# A minibinder against a putative Flavobacterium exporter

The target was a putative RND superfamily exporter protein from Flavobacterium, in a sequence that may represent a single domain. The site was a mostly helical surface that mixed hydrophobic, polar and charged side chains.

Target sequence: MNKLFVFFLLVTFQAFSQSKKECINVMTSYVKNYNTPEYSFDFVDDKLNPTLTKVQTIVCKTKDKELLEKFLEMILKTSGSANEHPADVFGQIFICNPEIVEEQLKGKFKNEIIFDNLKLGFLNNTFDWPASDKKKSLQNRMNKLINQK

The binder was a 67-residue miniprotein that met this surface with two helices and a loop.

Starting sequence: MRKPRTQFQRGAFGYLEKIVERAKAAPRGLTADERDEAEFILNFILSFEEKPDPADLEEIERKLRAV

The predicted pose of the binder on its target:
Amino acid sequence: MNKLFVFFLLVTFQAFSQSKKECINVMTSYVKNYNTPEYSFDFVDDKLNPTLTKVQTIVCKTKDKELLEKFLEMILKTSGSANEHPADVFGQIFICNPEIVEEQLKGKFKNEIIFDNLKLGFLNNTFDWPASDKKKSLQNRMNKLINQK
Amino acid sequence: MRKPRTQFQRGAFGYLEKIVERAKAAPRGLTADERDEAEFILNFILSFEEKPDPADLEEIERKLRAV
Repeated sequence: MNKLFVFFLLVTFQAFSQSKKECINVMTSYVKNYNTPEYSFDFVDDKLNPTLTKVQTIVCKTKDKELLEKFLEMILKTSGSANEHPADVFGQIFICNPEIVEEQLKGKFKNEIIFDNLKLGFLNNTFDWPASDKKKSLQNRMNKLINQK
Repeated sequence: MRKPRTQFQRGAFGYLEKIVERAKAAPRGLTADERDEAEFILNFILSFEEKPDPADLEEIERKLRAV
């Protein structure tokens, strides 16, 4: 029993650690090259956006602050992009783990570009939710964040 | 001539228009939940650094008051 649980934990940790490194590499490459002919809508659709879905999964499950930090750095450095998927992922991260987002939006990420992406993603992900205590609670937390100034 | 809408503004104003359309078809206008949602979306529109055209904002606010 304990040996199987430990092996499961070790395998799961190693898989997330490899996926985390790949996510950081893809985001770093995108930041460096997003305005060049080498990077196209095909790269965004085929590589970046699937990678950002993995970022969402890892951050939601593991509360990985470094991965979230790299994701936020990508948003800042590529703020001219028309791609909404980074915002949608950020909104989902807030929904699944509002605490890690609240922690990161203090200090260096207290930034209008970051807030704009979070607000867009939150709206896009929650607009069609029926009224609920959960929706109202998340809306109140969002309002508190945007009113910090 | 009106200022072009940003991608966010197109989405947010679109959601507000959907609320207005449903409320026009309803005998009692906006529900309390719809009023809360519209107010939330309006606050989001106004919280962005890139402000909407004042005419777009006044038009949607007028439509919301009418329902």

All structures, and every gain, loss or lack of change in binding, were computed estimates rather than measurements. Each variant made one swap in the baseline, the best design up to that point, and was compared with it. Swaps always refer to the binder, and residues numbered above 80 belong to the target.

## The facing sides of the two helices

The swap F44L, in helix 2, greatly strengthened the predicted interaction. The phenylalanine had lain against target residues K119, F122, L123, M142 and I146, whereas leucine touched only K119. Meanwhile, binder F40 gained a contact with M142, and binder E49 came near the like-charged E112. The smaller side chain may have let its neighbors settle better, although the contacts alone did not explain so large a gain. F44L entered the baseline.

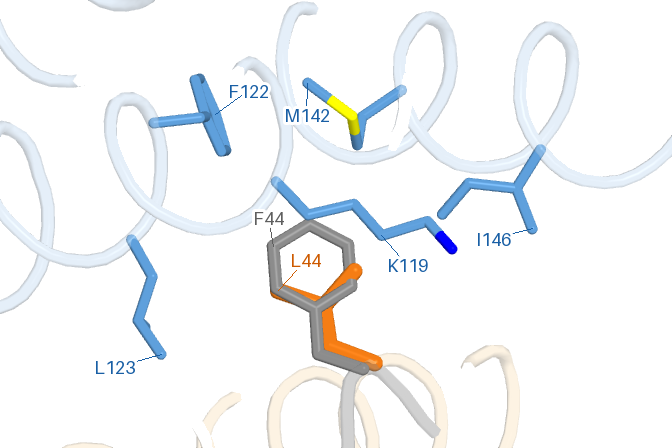
F44L, with the old side chain in gray, the new one in orange, and target residues K119, F122, L123, M142 and I146 in blue. These views use one predicted model apiece and draw its polar contacts as dashes; a bond that most other predictions lack is treated as absent in the text.

Introduced into helix 1, Y15L gave a modelled affinity that was severely compromised. Leucine kept the tyrosine's contacts with target L123 and F127 but could not replace its hydrogen bond to N124. The hydroxyl, the aromatic ring or both probably mattered, and Y15 stayed.

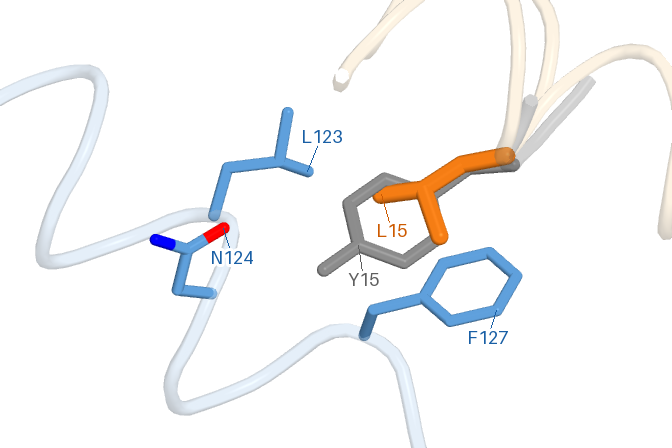
Y15L beside target residues L123, N124 and F127.

Per the model, F40I in helix 2 sharply lowered affinity. The phenylalanine had rested among target F122, Q139, M142 and N143, and with isoleucine the binder could not be placed reliably. A shorter, branched side chain presumably could not cover the same surface as the flat ring. F40 was retained.

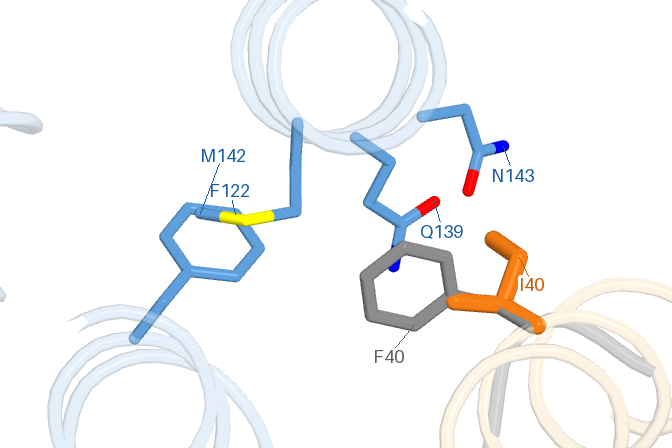
F40I laid onto the baseline's pose, with target F122, Q139, M142 and N143.

I19F, in helix 1, was unfavorable for predicted binding. Both side chains touched target F127, but the variant lost the backbone hydrogen bond from binder S47 to target K119. The extra bulk may have shifted the binder enough to disturb the other helix, and the swap was dropped.

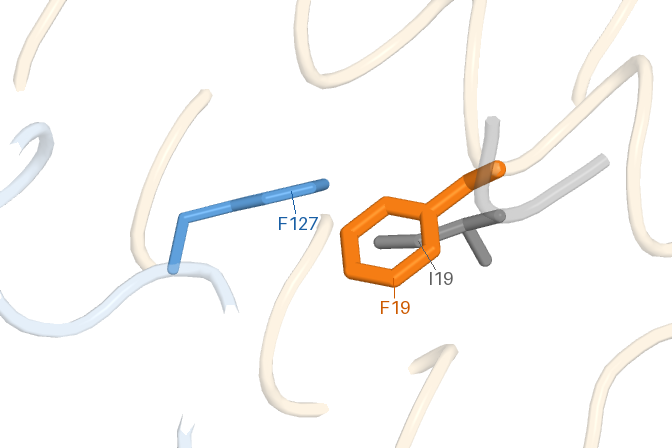
I19F next to target F127.

When S47D was introduced at the end of helix 2, computed binding declined steeply. Serine had hydrogen-bonded to target K119 through both backbone and side chain. Aspartate kept the backbone bond, formed salt bridges with K119 and K149, and touched I146. These seemingly attractive contacts did not explain the loss, though stripping water from a carboxylate can cost more than its salt bridges repay. Serine stayed.

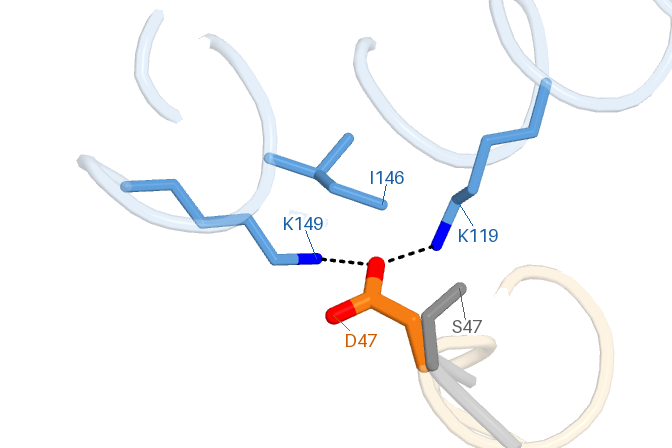
S47D with target K119, I146 and K149.

## Along the helices and toward their ends

The main effect of F8P, early in helix 1, was to weaken the predicted interaction. The ring had covered target K119, L120 and L123, while proline only grazed D116 and L120. New contacts appeared elsewhere, from binder R22 to F127, F40 to L123 and the E49 backbone to D116, but apparently did not compensate. Proline, which lacks a backbone amide hydrogen, may also have unsettled the helix. It was not kept.

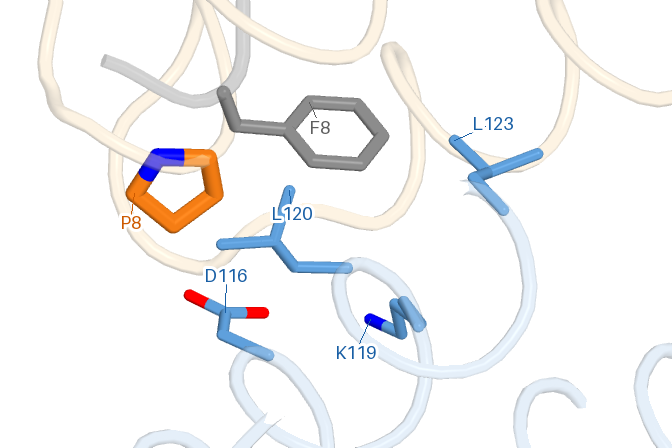
F8P with target D116, K119, L120 and L123.

Placed in helix 2, D33F gave a much poorer expected affinity. Both residues touched target A131, but only aspartate formed a salt bridge with K136. The swap probably traded a useful charge pair for a hydrophobic ring with little to bury itself against, and D33 remained.

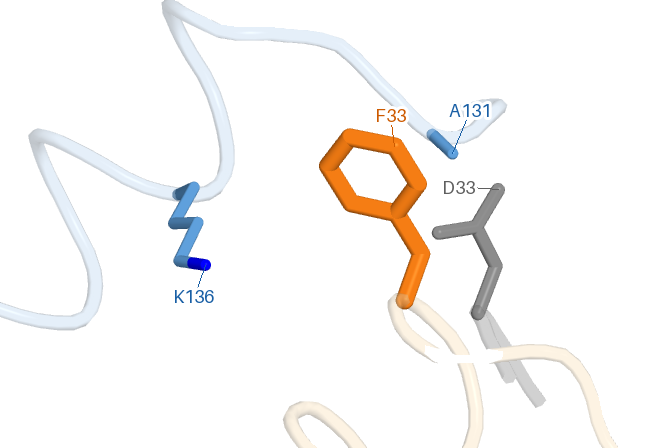
D33F near target A131 and K136.

According to the model, R22H in helix 1 boosted affinity. Arginine had formed a salt bridge with target D128, whereas histidine made no lasting contact with the target, so the contacts did not account for the gain. One possibility was that holding a long, flexible arginine in place cost more than the bridge returned. The baseline became F44L/R22H.

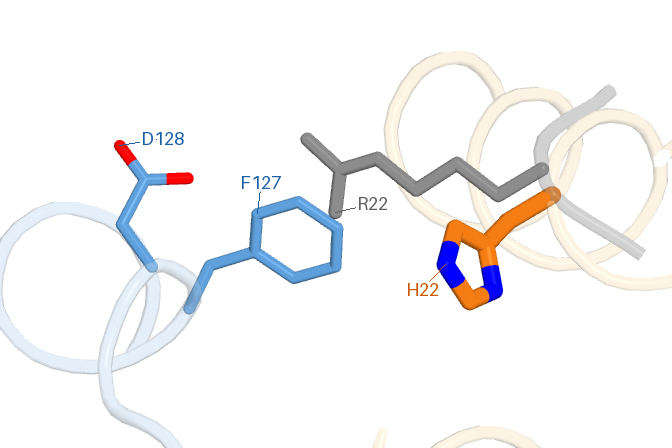
R22H with target F127 and D128.

## Opposite the target helix from K119 to L123

A12Y, in helix 1, was strongly unfavorable for modelled binding. Alanine had only brushed target L123. Tyrosine pressed against K119, L120 and L123 and hydrogen-bonded to the L120 backbone, but binder F8 lost its contacts with K119 and L123, and binder D33 lost its bridge to K136. The large ring seemed to compete for space that F8 already used, and alanine was kept.

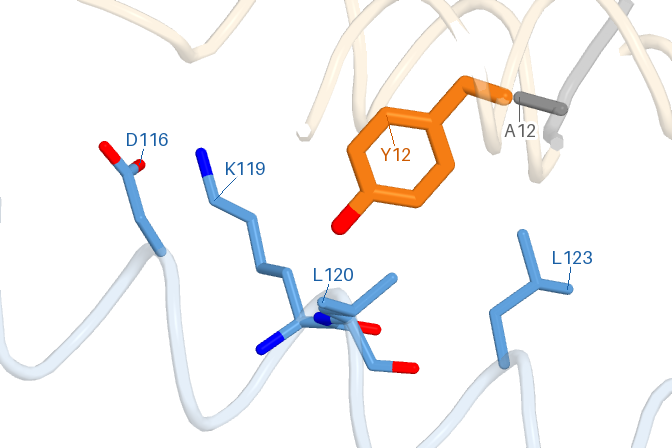
A12Y with target D116, K119, L120 and L123.

When F40L was introduced into the baseline, predicted binding fell sharply. In place of an arrangement with the helix 2 ring against target F122, Q139, M142 and N143, no dependable placement emerged. Leucine suits a helix and is hydrophobic, which suggested that this position depended on the ring's size or shape. The swap was discarded.

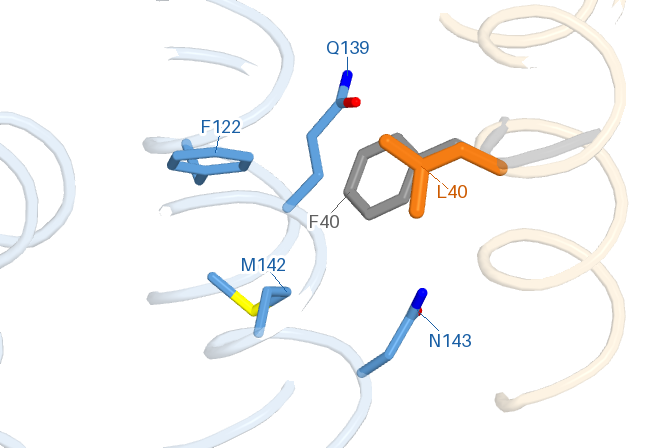
F40L laid onto the baseline's pose, with target F122, Q139, M142 and N143.

F40I, tried again with R22H now present, greatly weakened the computed interaction. Once more the binder had no trustworthy position without the ring that lay on target F122 and its neighbors. Neither aliphatic side chain appeared able to stand in for phenylalanine, which stayed.

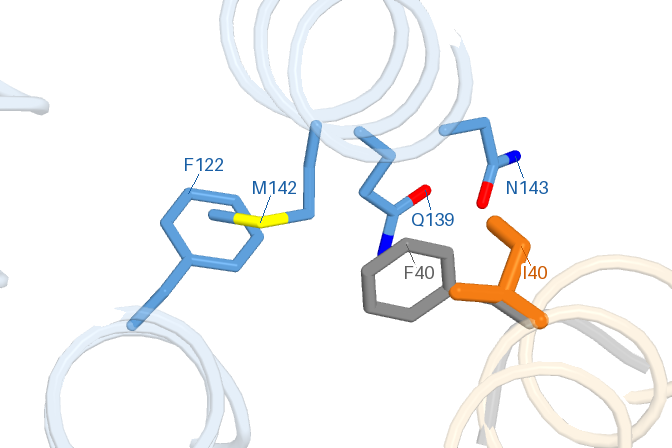
F40I laid onto the pose of the F44L/R22H baseline, with target F122, Q139, M142 and N143.

## The loop after helix 2

Introduced into the loop, E49D gave a predicted affinity that was essentially conserved. Glutamate had sat close to the negative charge of target E112, and the shorter aspartate did too, while also touching that residue. Any repulsion presumably persisted, and the baseline kept E49.

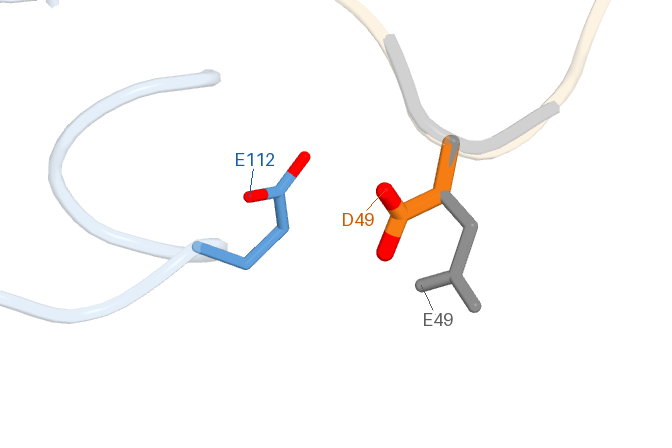
E49D beside target E112.

Per the model, F48S in the same loop raised affinity. Phenylalanine had leaned on target D116 and K119, and serine hydrogen-bonded to both. A small hydroxyl group plausibly suited this charged pair better than a hydrophobic ring did.

Other contacts moved as well. Binder Q7 exchanged its hydrogen bond to E84 for one to the A82 backbone and reached L120, binder F8 traded L123 for D116, and binder D33 lost its bridge to K136. That bridge was therefore dispensable here, hinting that its loss was not the whole explanation for D33F. The baseline became F44L/R22H/F48S.

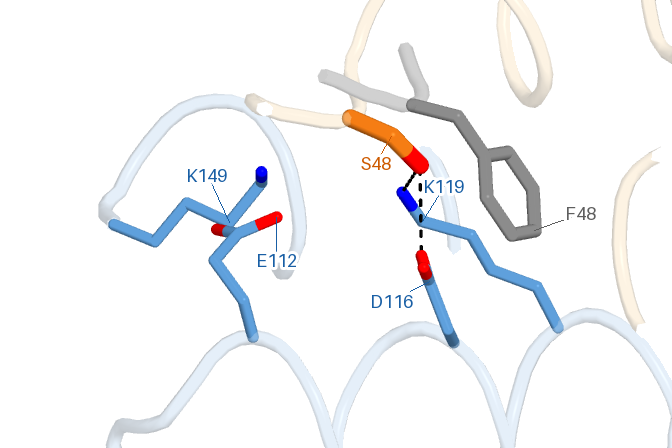
F48S with target E112, D116, K119 and K149.

## The flank of helix 2 and the start of helix 1

E37M, in helix 2, was about neutral for computed binding. Glutamate had made a salt bridge with target K135 and a hydrogen bond to Q139, while methionine lay against F127 and K135. Nonpolar contact seemed to make up for the lost polar bonds without surpassing them, and E37 stayed.

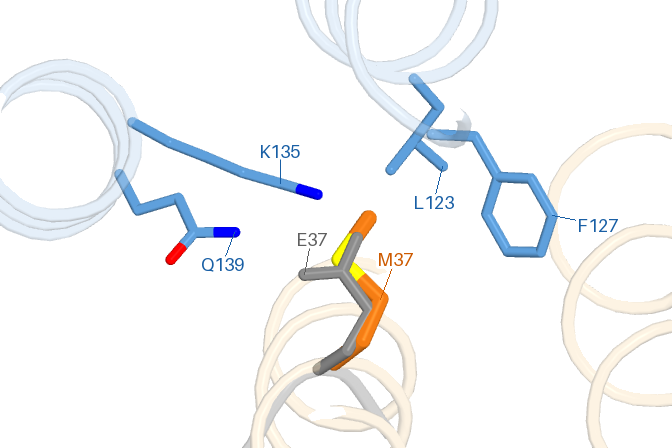
E37M with target L123, F127, K135 and Q139.

When Q7Y was introduced into helix 1, predicted binding held roughly steady. Glutamine had hydrogen-bonded to the backbone of target A82 and touched E84 and L120, whereas tyrosine simply rested on A82. The glutamine's contacts may have contributed little, or the ring may have offset their loss. The swap was not carried forward.

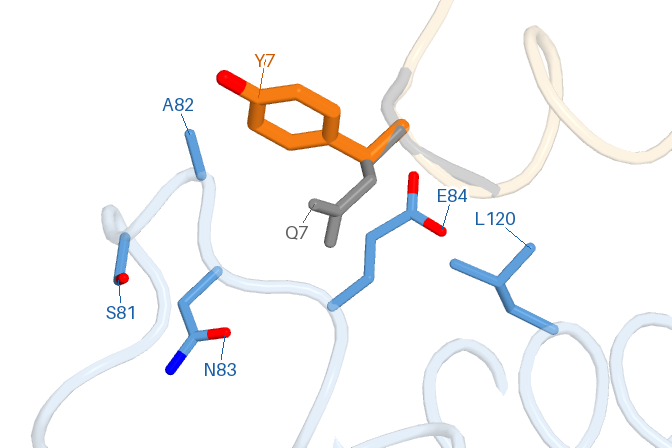
Q7Y with target S81, A82, N83, E84 and L120.

The effect of F8D, also in helix 1, was to weaken the modelled interaction severely. Phenylalanine had lain across target D116, K119 and L120, and with aspartate the binder's position became uncertain. As with proline, the loss of hydrophobic cover was a likely cause, perhaps worsened by a negative charge near D116. F8 was retained.

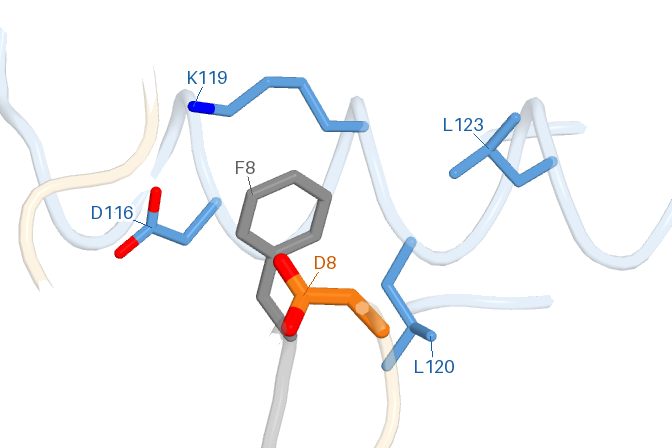
F8D with target D116, K119, L120 and L123.

## The whole interface

The best design overall was F44L/R22H/F48S. It was predicted to bind far better than the starting design, and its interface was modelled with confidence.

Final sequence: MRKPRTQFQRGAFGYLEKIVEHAKAAPRGLTADERDEAEFILNLILSSEEKPDPADLEEIERKLRAV

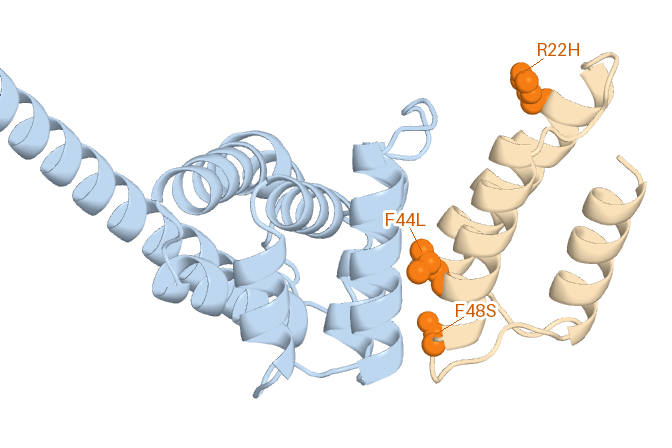
The final complex, with the target in pale blue, the binder in pale orange and the side chains changed by F44L/R22H/F48S as orange spheres.

The predictions favored an interface carried by three aromatic binder residues: F8 across target D116, K119 and L120; Y15 against L123 and F127, with a hydrogen bond to N124; and F40 among F122, L123, Q139, M142 and N143. Around them, they preferred modest bulk, with leucine at 44, isoleucine at 19 and alanine at 12. Small, neutral hydrogen-bonding side chains suited 47 and 48 beside target K119, and histidine was preferred to arginine at 22. Binder positions 7, 37 and 49 each tolerated the one alternative tried.

The predictions argued against removing any of the three aromatic anchors, placing large rings at 12, 19, 33, 44 or 48, and putting aspartate at 8 or 47. Overall, they favored side chains that fitted their surroundings and left room for the anchors over those that merely touched more of the target.